A leucine in a loop of the target, surrounded by arginines, was the most distinctive residue of this site. The target was an ArsR family transcriptional regulator from a Candidatus Woesearchaeota archaeon, possibly just one domain of it, and the binder was a nanobody.

Target sequence: MPKIGEKKIKKIKEEVLALLYDSPMNPLFTSKIADEIIRDEEFTLKILKELYTDGLINEIKTNQTGREFLARRKWTLKPTVYAQYKQLINH

Starting nanobody: QVQLVESGGGLVQAGGSLRLSCAASERTSSIYESGWFRQAPGKEREFVAAISRGGSETDYADSVKGRFTISRDNNKNTISLQMNSLKPEDTAVYYCAALTDPEYDDSEDYYDHWGQGTQVTVSS

Predicted starting complex, target first:
Amino acid sequence: MPKIGEKKIKKIKEEVLALLYDSPMNPLFTSKIADEIIRDEEFTLKILKELYTDGLINEIKTNQTGREFLARRKWTLKPTVYAQYKQLINH
Amino acid sequence: QVQLVESGGGLVQAGGSLRLSCAASERTSSIYESGWFRQAPGKEREFVAAISRGGSETDYADSVKGRFTISRDNNKNTISLQMNSLKPEDTAVYYCAALTDPEYDDSEDYYDHWGQGTQVTVSS
Repeated sequence: MPKIGEKKIKKIKEEVLALLYDSPMNPLFTSKIADEIIRDEEFTLKILKELYTDGLINEIKTNQTGREFLARRKWTLKPTVYAQYKQLINH
Repeated sequence: QVQLVESGGGLVQAGGSLRLSCAASERTSSIYESGWFRQAPGKEREFVAAISRGGSETDYADSVKGRFTISRDNNKNTISLQMNSLKPEDTAVYYCAALTDPEYDDSEDYYDHWGQGTQVTVSS
């Protein structure tokens, strides 16, 4: 995929945030997010790291029993971002 | 069914390098995570390195960080381990492993396919 413009990047980020909003209790692997937004994993991971740096999402490195994933990571909205998003959708 | 075959093992002097390859019988796009493990005589199998389907999510055991690099080659359906600055304590049978269930996240023994192993011997 060649260079994607800033406007399109912003729309893709909004798609990722909406996807994570719809899965609030079940963090998603990078591969699942990539498949859902129909983008390759390298590009998707870049988007996710930007959202993480912006303070919008958490990186989940452990499974539900506390053991670390070996390579893969899951992602979820920060709780405060979820609450803000929920208020926007309701009004 | 995914079958994994390792190659590239052998005898090398300390300070030398080897490149291990793991050939998968199916496209690597069906493999959601791959890794290398090793087992020395009388020791338990230990984690060496892992890589995600996309190739950009990786991890390494502390004992190999900076010396080993895991990678994947989409054209050849292979996962490789470049091993540099080898030490006698790296001597082991090296195993390739893969996870084919995209949703599995229980880290205890979660790789569901394993190769037969390739011997790496580092002489001093």

Numbering ran sequentially along each chain, with no antibody scheme. Every structure and every verdict on binding here came from computation, not experiment.

At the start, that leucine, target L70, lay against binder F47, A50, Y110 and Y111. Binder CDR3 ran along the target's basic R67, R72 and K74, while CDR2 faced its acidic D35 and E41. Each mutant was made from, and compared with, the best design so far, called the parent sequence.

## Mutant 1: Y104A

Binder Y104, in CDR3, hydrogen-bonded to target R72 through its backbone. Carrying Y104A, the modelled complex appeared more stable than the parent's. Alanine kept that bond, and binder E108 gained a salt bridge to target R67, although some packing elsewhere was lost. The ring was apparently dispensable, and removing it may have let the loop settle. Y104A entered the parent sequence.

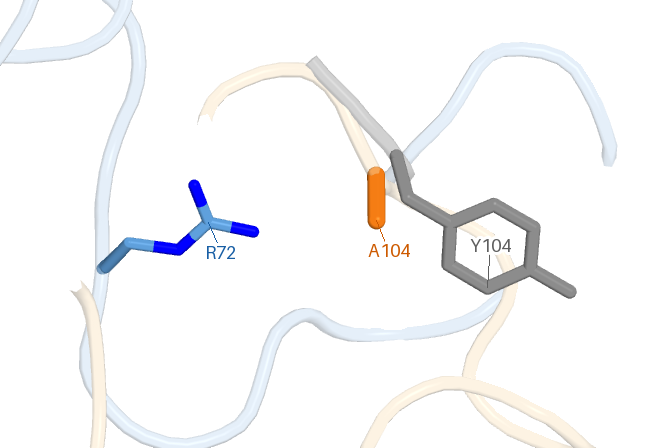
Y104A beside target R72, with the old side chain gray, the new one orange and target residues blue. These views use one predicted model apiece and draw its polar contacts as dashes; the text counts only contacts that most of the models share.

## Mutant 2: G54D

Binder G54, in CDR2, only grazed target E41 and E42. The G54D variant's predicted affinity decreased. Aspartate found no steady partner, the pose shifted, and binder E33 lost its hold on target A71. Repulsion from the glutamates, or the loss of glycine's backbone freedom, could have been responsible. The change was dropped.

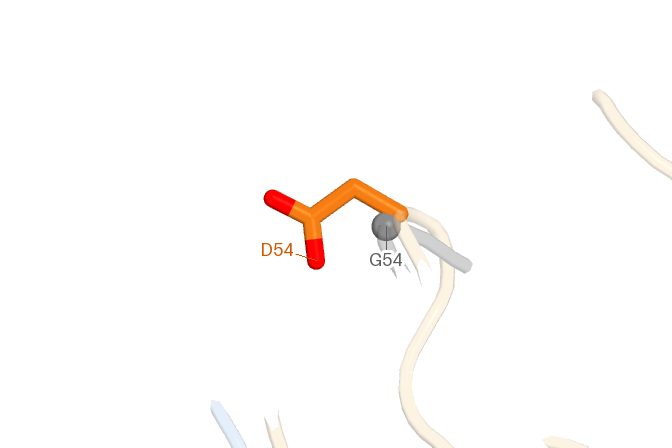
G54D with the old binder laid onto the new pose and no target residue near enough to draw.

## Mutant 3: S107P

Binder S107, in CDR3, hydrogen-bonded to target R67 and rested against it. Predicted affinity after S107P stood far above that of the parent sequence. Proline gave up the hydrogen bond but lay along target R67, E68, F69 and L70, and binder Y110 regained contact with that leucine. The ring probably both stiffened CDR3 and fitted the target's loop. S107P was carried forward.

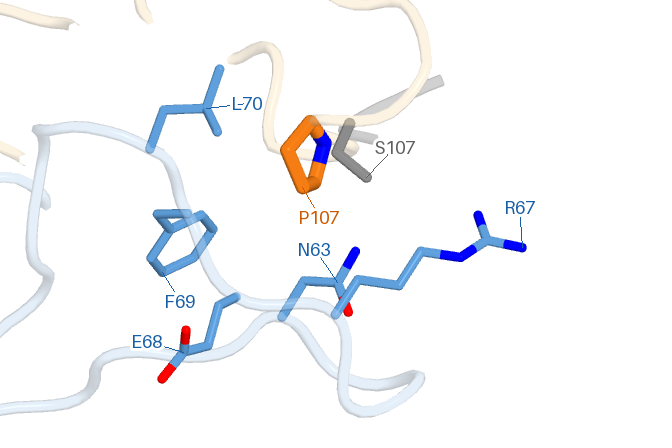
S107P with target N63, R67, E68, F69 and L70.

## Mutant 4: D105S

Binder D105, in CDR3, formed a salt bridge with target K74, touched F29 and F69, and bonded through its backbone to N63. With D105S, the computed complex looked far less stable than the parent's. No reliable pose emerged. Serine is shorter and uncharged, so losing the pairing with the lysine was a likely cause. Aspartate stayed.

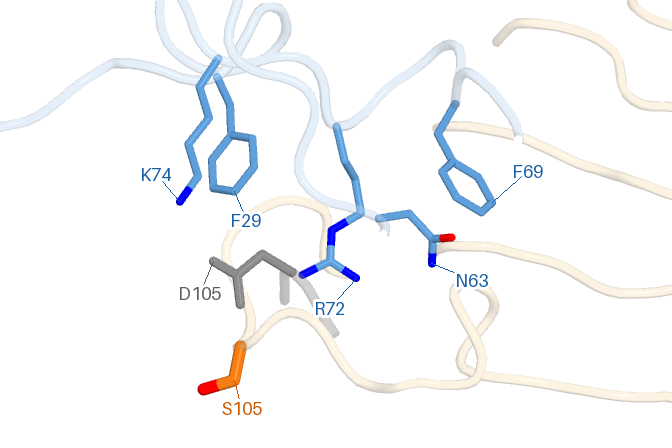
D105S with target F29, N63, F69, R72 and K74.

## Mutant 5: P102T

Binder P102, in CDR3, made a backbone hydrogen bond to target R72. The P102T variant's predicted affinity fell sharply, and the binder could not be placed with confidence. Threonine could in principle make the same bond, so proline probably mattered by holding the backbone in position. The change was discarded.

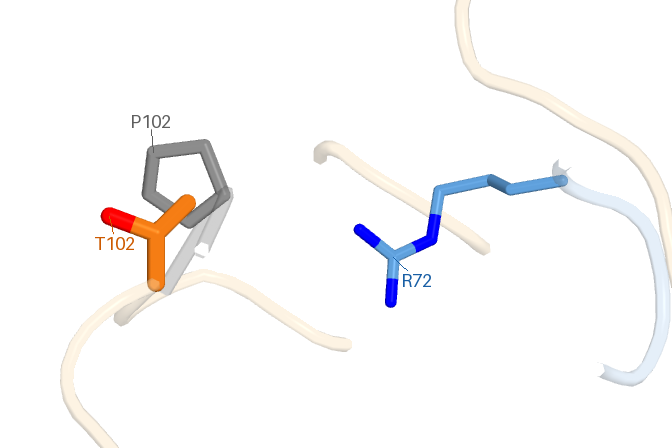
P102T laid onto the earlier design's pose, with target R72.

## Mutant 6: P107T

Binder P107 covered the target's loop from R67 to L70. Expected affinity after P107T stood below the parent's. Threonine made only a backbone hydrogen bond to target R67, and binder D106 lost its salt bridge to that arginine. As with serine, a hydrogen bond seemed a poor substitute for the ring's fit. Proline remained.

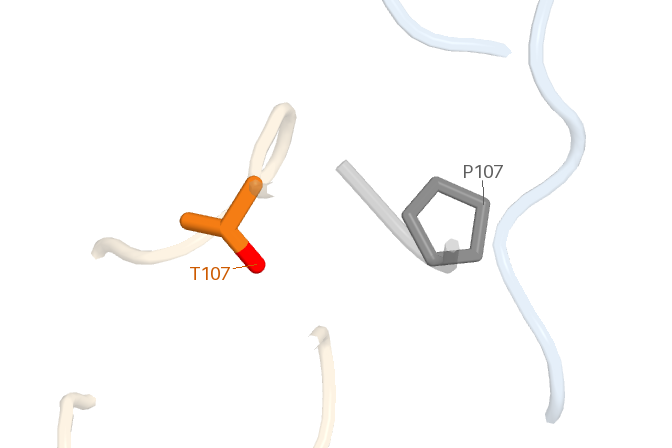
P107T with the old binder laid onto the new pose and no target residue within drawing range.

## Mutant 7: A50F

Binder A50, in CDR2, sat against target L70 and A71. Carrying A50F, the complex was predicted to be much less stable than the parent's, and it had no convincing pose. Phenylalanine often suits a leucine partner, but here it probably filled the space the leucine needed. Alanine was kept.

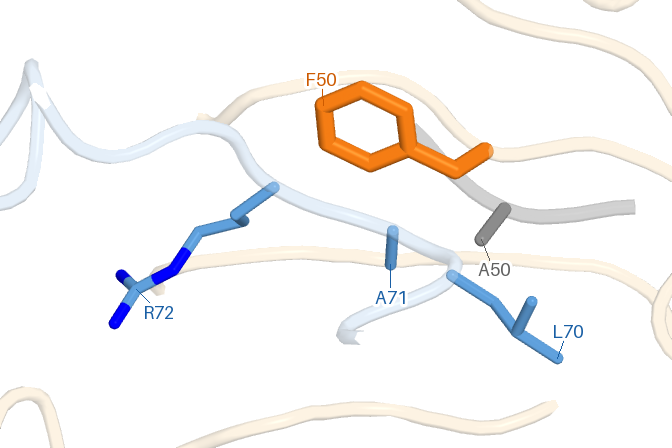
A50F with target L70, A71 and R72.

## Mutant 8: A104Y

Binder A104 bonded through its backbone to target R72, and this change restored the original tyrosine. The variant's computed affinity dropped steeply. Tyrosine made no lasting contact, while binder L99 left target R72 and binder D105 left target F29. The starting design had held the backbone bond even with tyrosine, so bulk may have been harder to accommodate once P107 constrained the loop. The reversal was rejected.

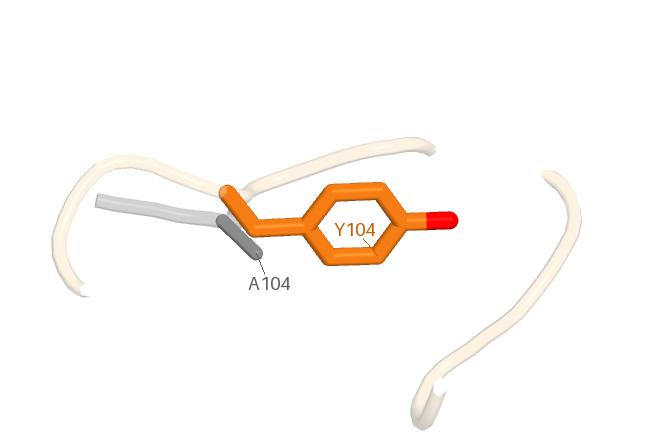
A104Y, with no target residue close enough to show.

## Mutant 9: E57A

Binder E57, in CDR2, hydrogen-bonded to target T30 and the backbone of R73 and touched L45, but lay near the like charge of target E41. Predicted affinity after E57A stood far below the parent's. The pose moved, alanine met target L70 instead, and binder E33 lost target A71. The glutamate's contacts apparently outweighed any repulsion, and it stayed.

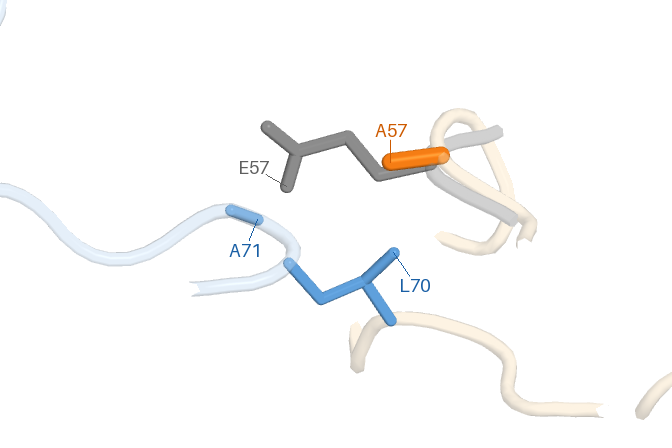
E57A with target L70 and A71, the old binder laid onto the new pose.

## Mutant 10: D59N

Binder D59, in CDR2, scarcely reached target L70. With D59N, the modelled complex appeared more stable than the parent's. Asparagine hydrogen-bonded to the leucine's backbone, plausibly because an amide can donate a hydrogen where a carboxylate cannot. Nearby, binder S56 met target E42, and binder E57 moved away from target E41 and T30. D59N joined the parent sequence.

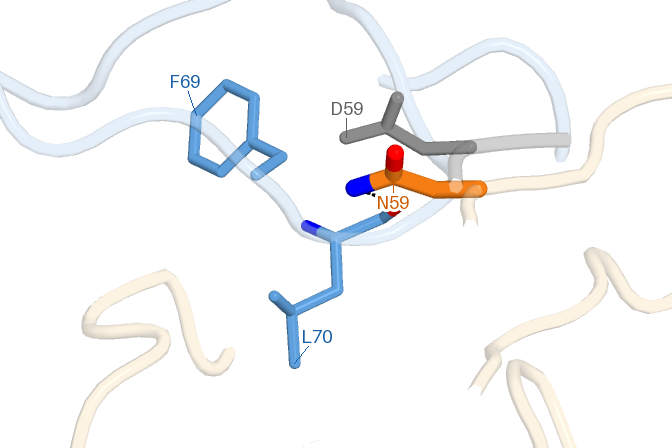
D59N with target F69 and L70.

## Mutant 11: E108D

Binder E108, in CDR3, leaned on target R67 and formed a salt bridge with it. The E108D variant's predicted affinity was maintained. The shorter aspartate lost the packing but kept the bridge, suggesting that either acid could serve. With no clear gain, the change was not adopted.

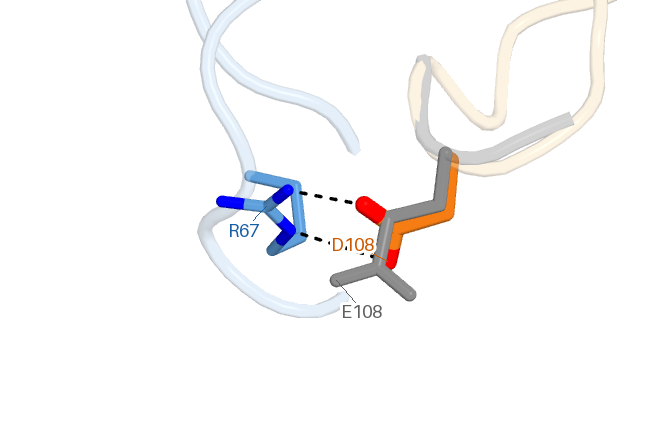
E108D with target R67.

## Mutant 12: E103D

Binder E103, in CDR3, only brushed target F29 and K32. Computed affinity after E103D stood about level with the parent's. Aspartate was just as peripheral, which probably explained why shortening the side chain mattered little. The parent sequence was unchanged.

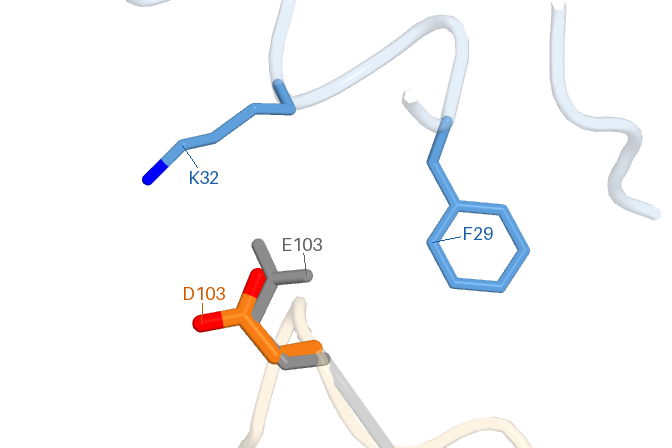
E103D with target F29 and K32.

## Mutant 13: P107K

Binder P107 still lay along target R67 to L70. Carrying P107K, the predicted complex appeared less stable than the parent's. Lysine hardly touched target N63 and R67, and binder E108 no longer rested on that arginine. Positive charge may have been unwelcome, but serine and threonine also trailed proline, making the missing ring the simpler explanation. Proline was retained.

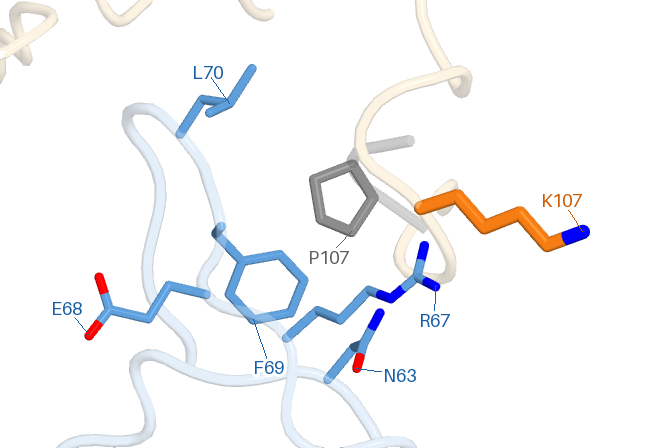
P107K with target N63, R67, E68, F69 and L70.

## Mutant 14: S56T

Binder S56, in CDR2, lay against target E42. The S56T variant's expected affinity was essentially maintained. Threonine kept that contact, and its extra methyl seemed to add nothing useful. Serine stayed.

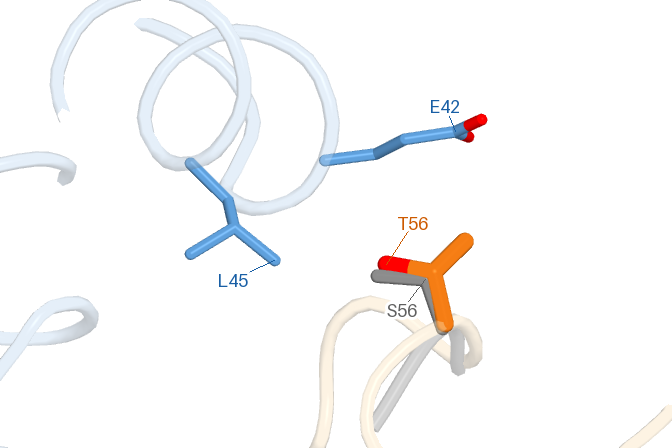
S56T with target E42 and L45.

## Mutant 15: S56G

This change removed the side chain of binder S56, which touched target E42. Predicted affinity after S56G stood roughly level with the parent's. Glycine lost that contact and merely skimmed target L45, so the position probably contributed little. The change was not kept.

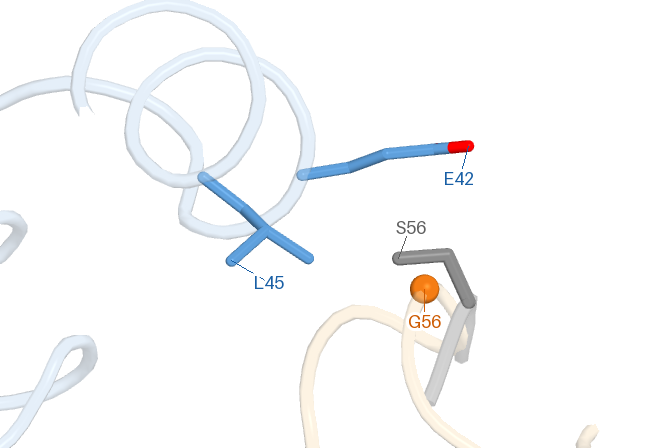
S56G with target E42 and L45.

## Mutant 16: P102R

Binder P102 held its backbone hydrogen bond to target R72. With P102R, the modelled complex looked far less stable than the parent's, and no dependable pose was found. Arginine might have been repelled by target R72, but neutral threonine had fared similarly, again pointing to proline's backbone restraint. The change was set aside.

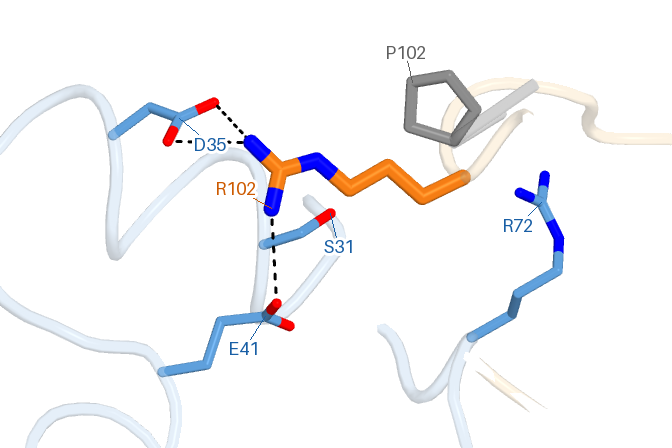
P102R with target S31, D35, E41 and R72.

## Mutant 17: L99Q

Binder L99, in CDR3, pressed against target R72. The L99Q variant's computed affinity decreased. Glutamine barely reached the arginine, and binder E57 lost a salt bridge to target R73. Much of an arginine side chain is hydrocarbon, which leucine probably supported better than a polar amide could. Leucine remained.

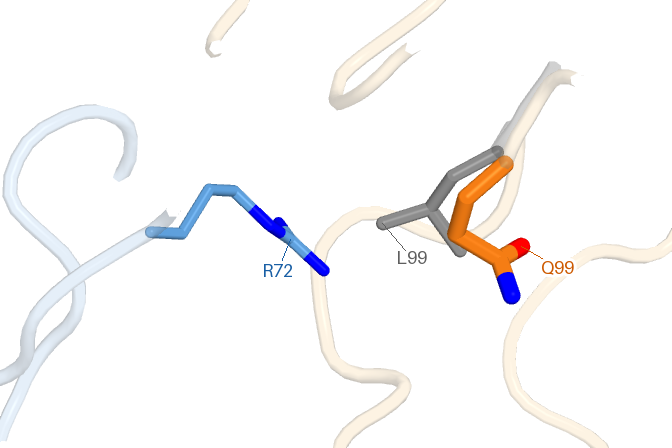
L99Q with target R72.

## Mutant 18: S52I

Binder S52, in CDR2, made only glancing contact with target E41 and A71. Predicted affinity after S52I stood below the parent's. Isoleucine did pack against target A71 and R72, so the contacts did not explain the decline, though crowding was possible. Serine was kept.

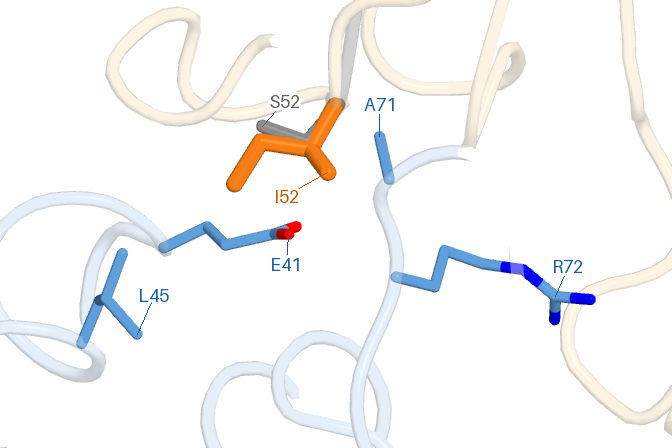
S52I with target E41, L45, A71 and R72.

## What the predictions favored

The best design carried Y104A+S107P+D59N. Its interface was modelled with confidence, and it was predicted to bind far better than the starting nanobody.

Final sequence: QVQLVESGGGLVQAGGSLRLSCAASERTSSIYESGWFRQAPGKEREFVAAISRGGSETNYADSVKGRFTISRDNNKNTISLQMNSLKPEDTAVYYCAALTDPEADDPEDYYDHWGQGTQVTVSS

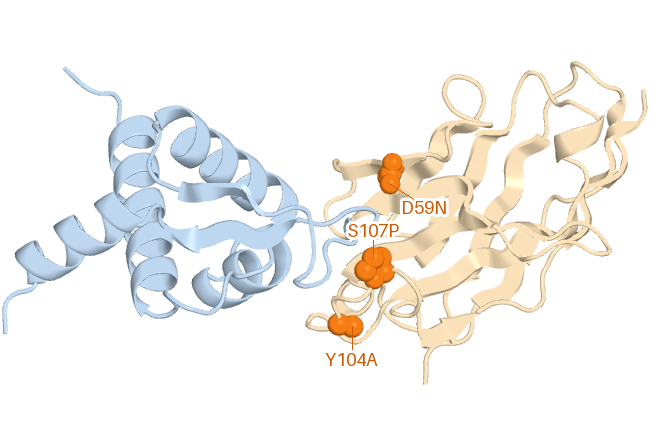
The whole final complex, with the target pale blue, the binder pale orange and side chains that differ from the start as orange spheres.

The predictions favored a binder shaped closely around the target's loop from R67 to R72. Target L70 was cradled by binder F47, Y110, Y111 and a small A50, with the amide of N59 bonding to its backbone. In CDR3, proline was preferred at 107 to lie along that loop, and at 102 beside a small A104, both bonding through their backbones to target R72. Binder L99 gave that arginine a nonpolar support.

Acids suited the target's basic residues: binder D105 paired with target K74, E57 with R73, E33 with R72, and D106 and either acid at 108 with R67. Binder R53 met the target's acidic D35 and E41, though neither it nor E33 or D106 was varied. Positions 56 and 103 tolerated the modest changes tried.

The models argued against bulk at binder 50, 52 or 104, aspartate at 54 near the target's glutamates, glutamine at 99, replacing either proline, and stripping the acid from 57 or 105.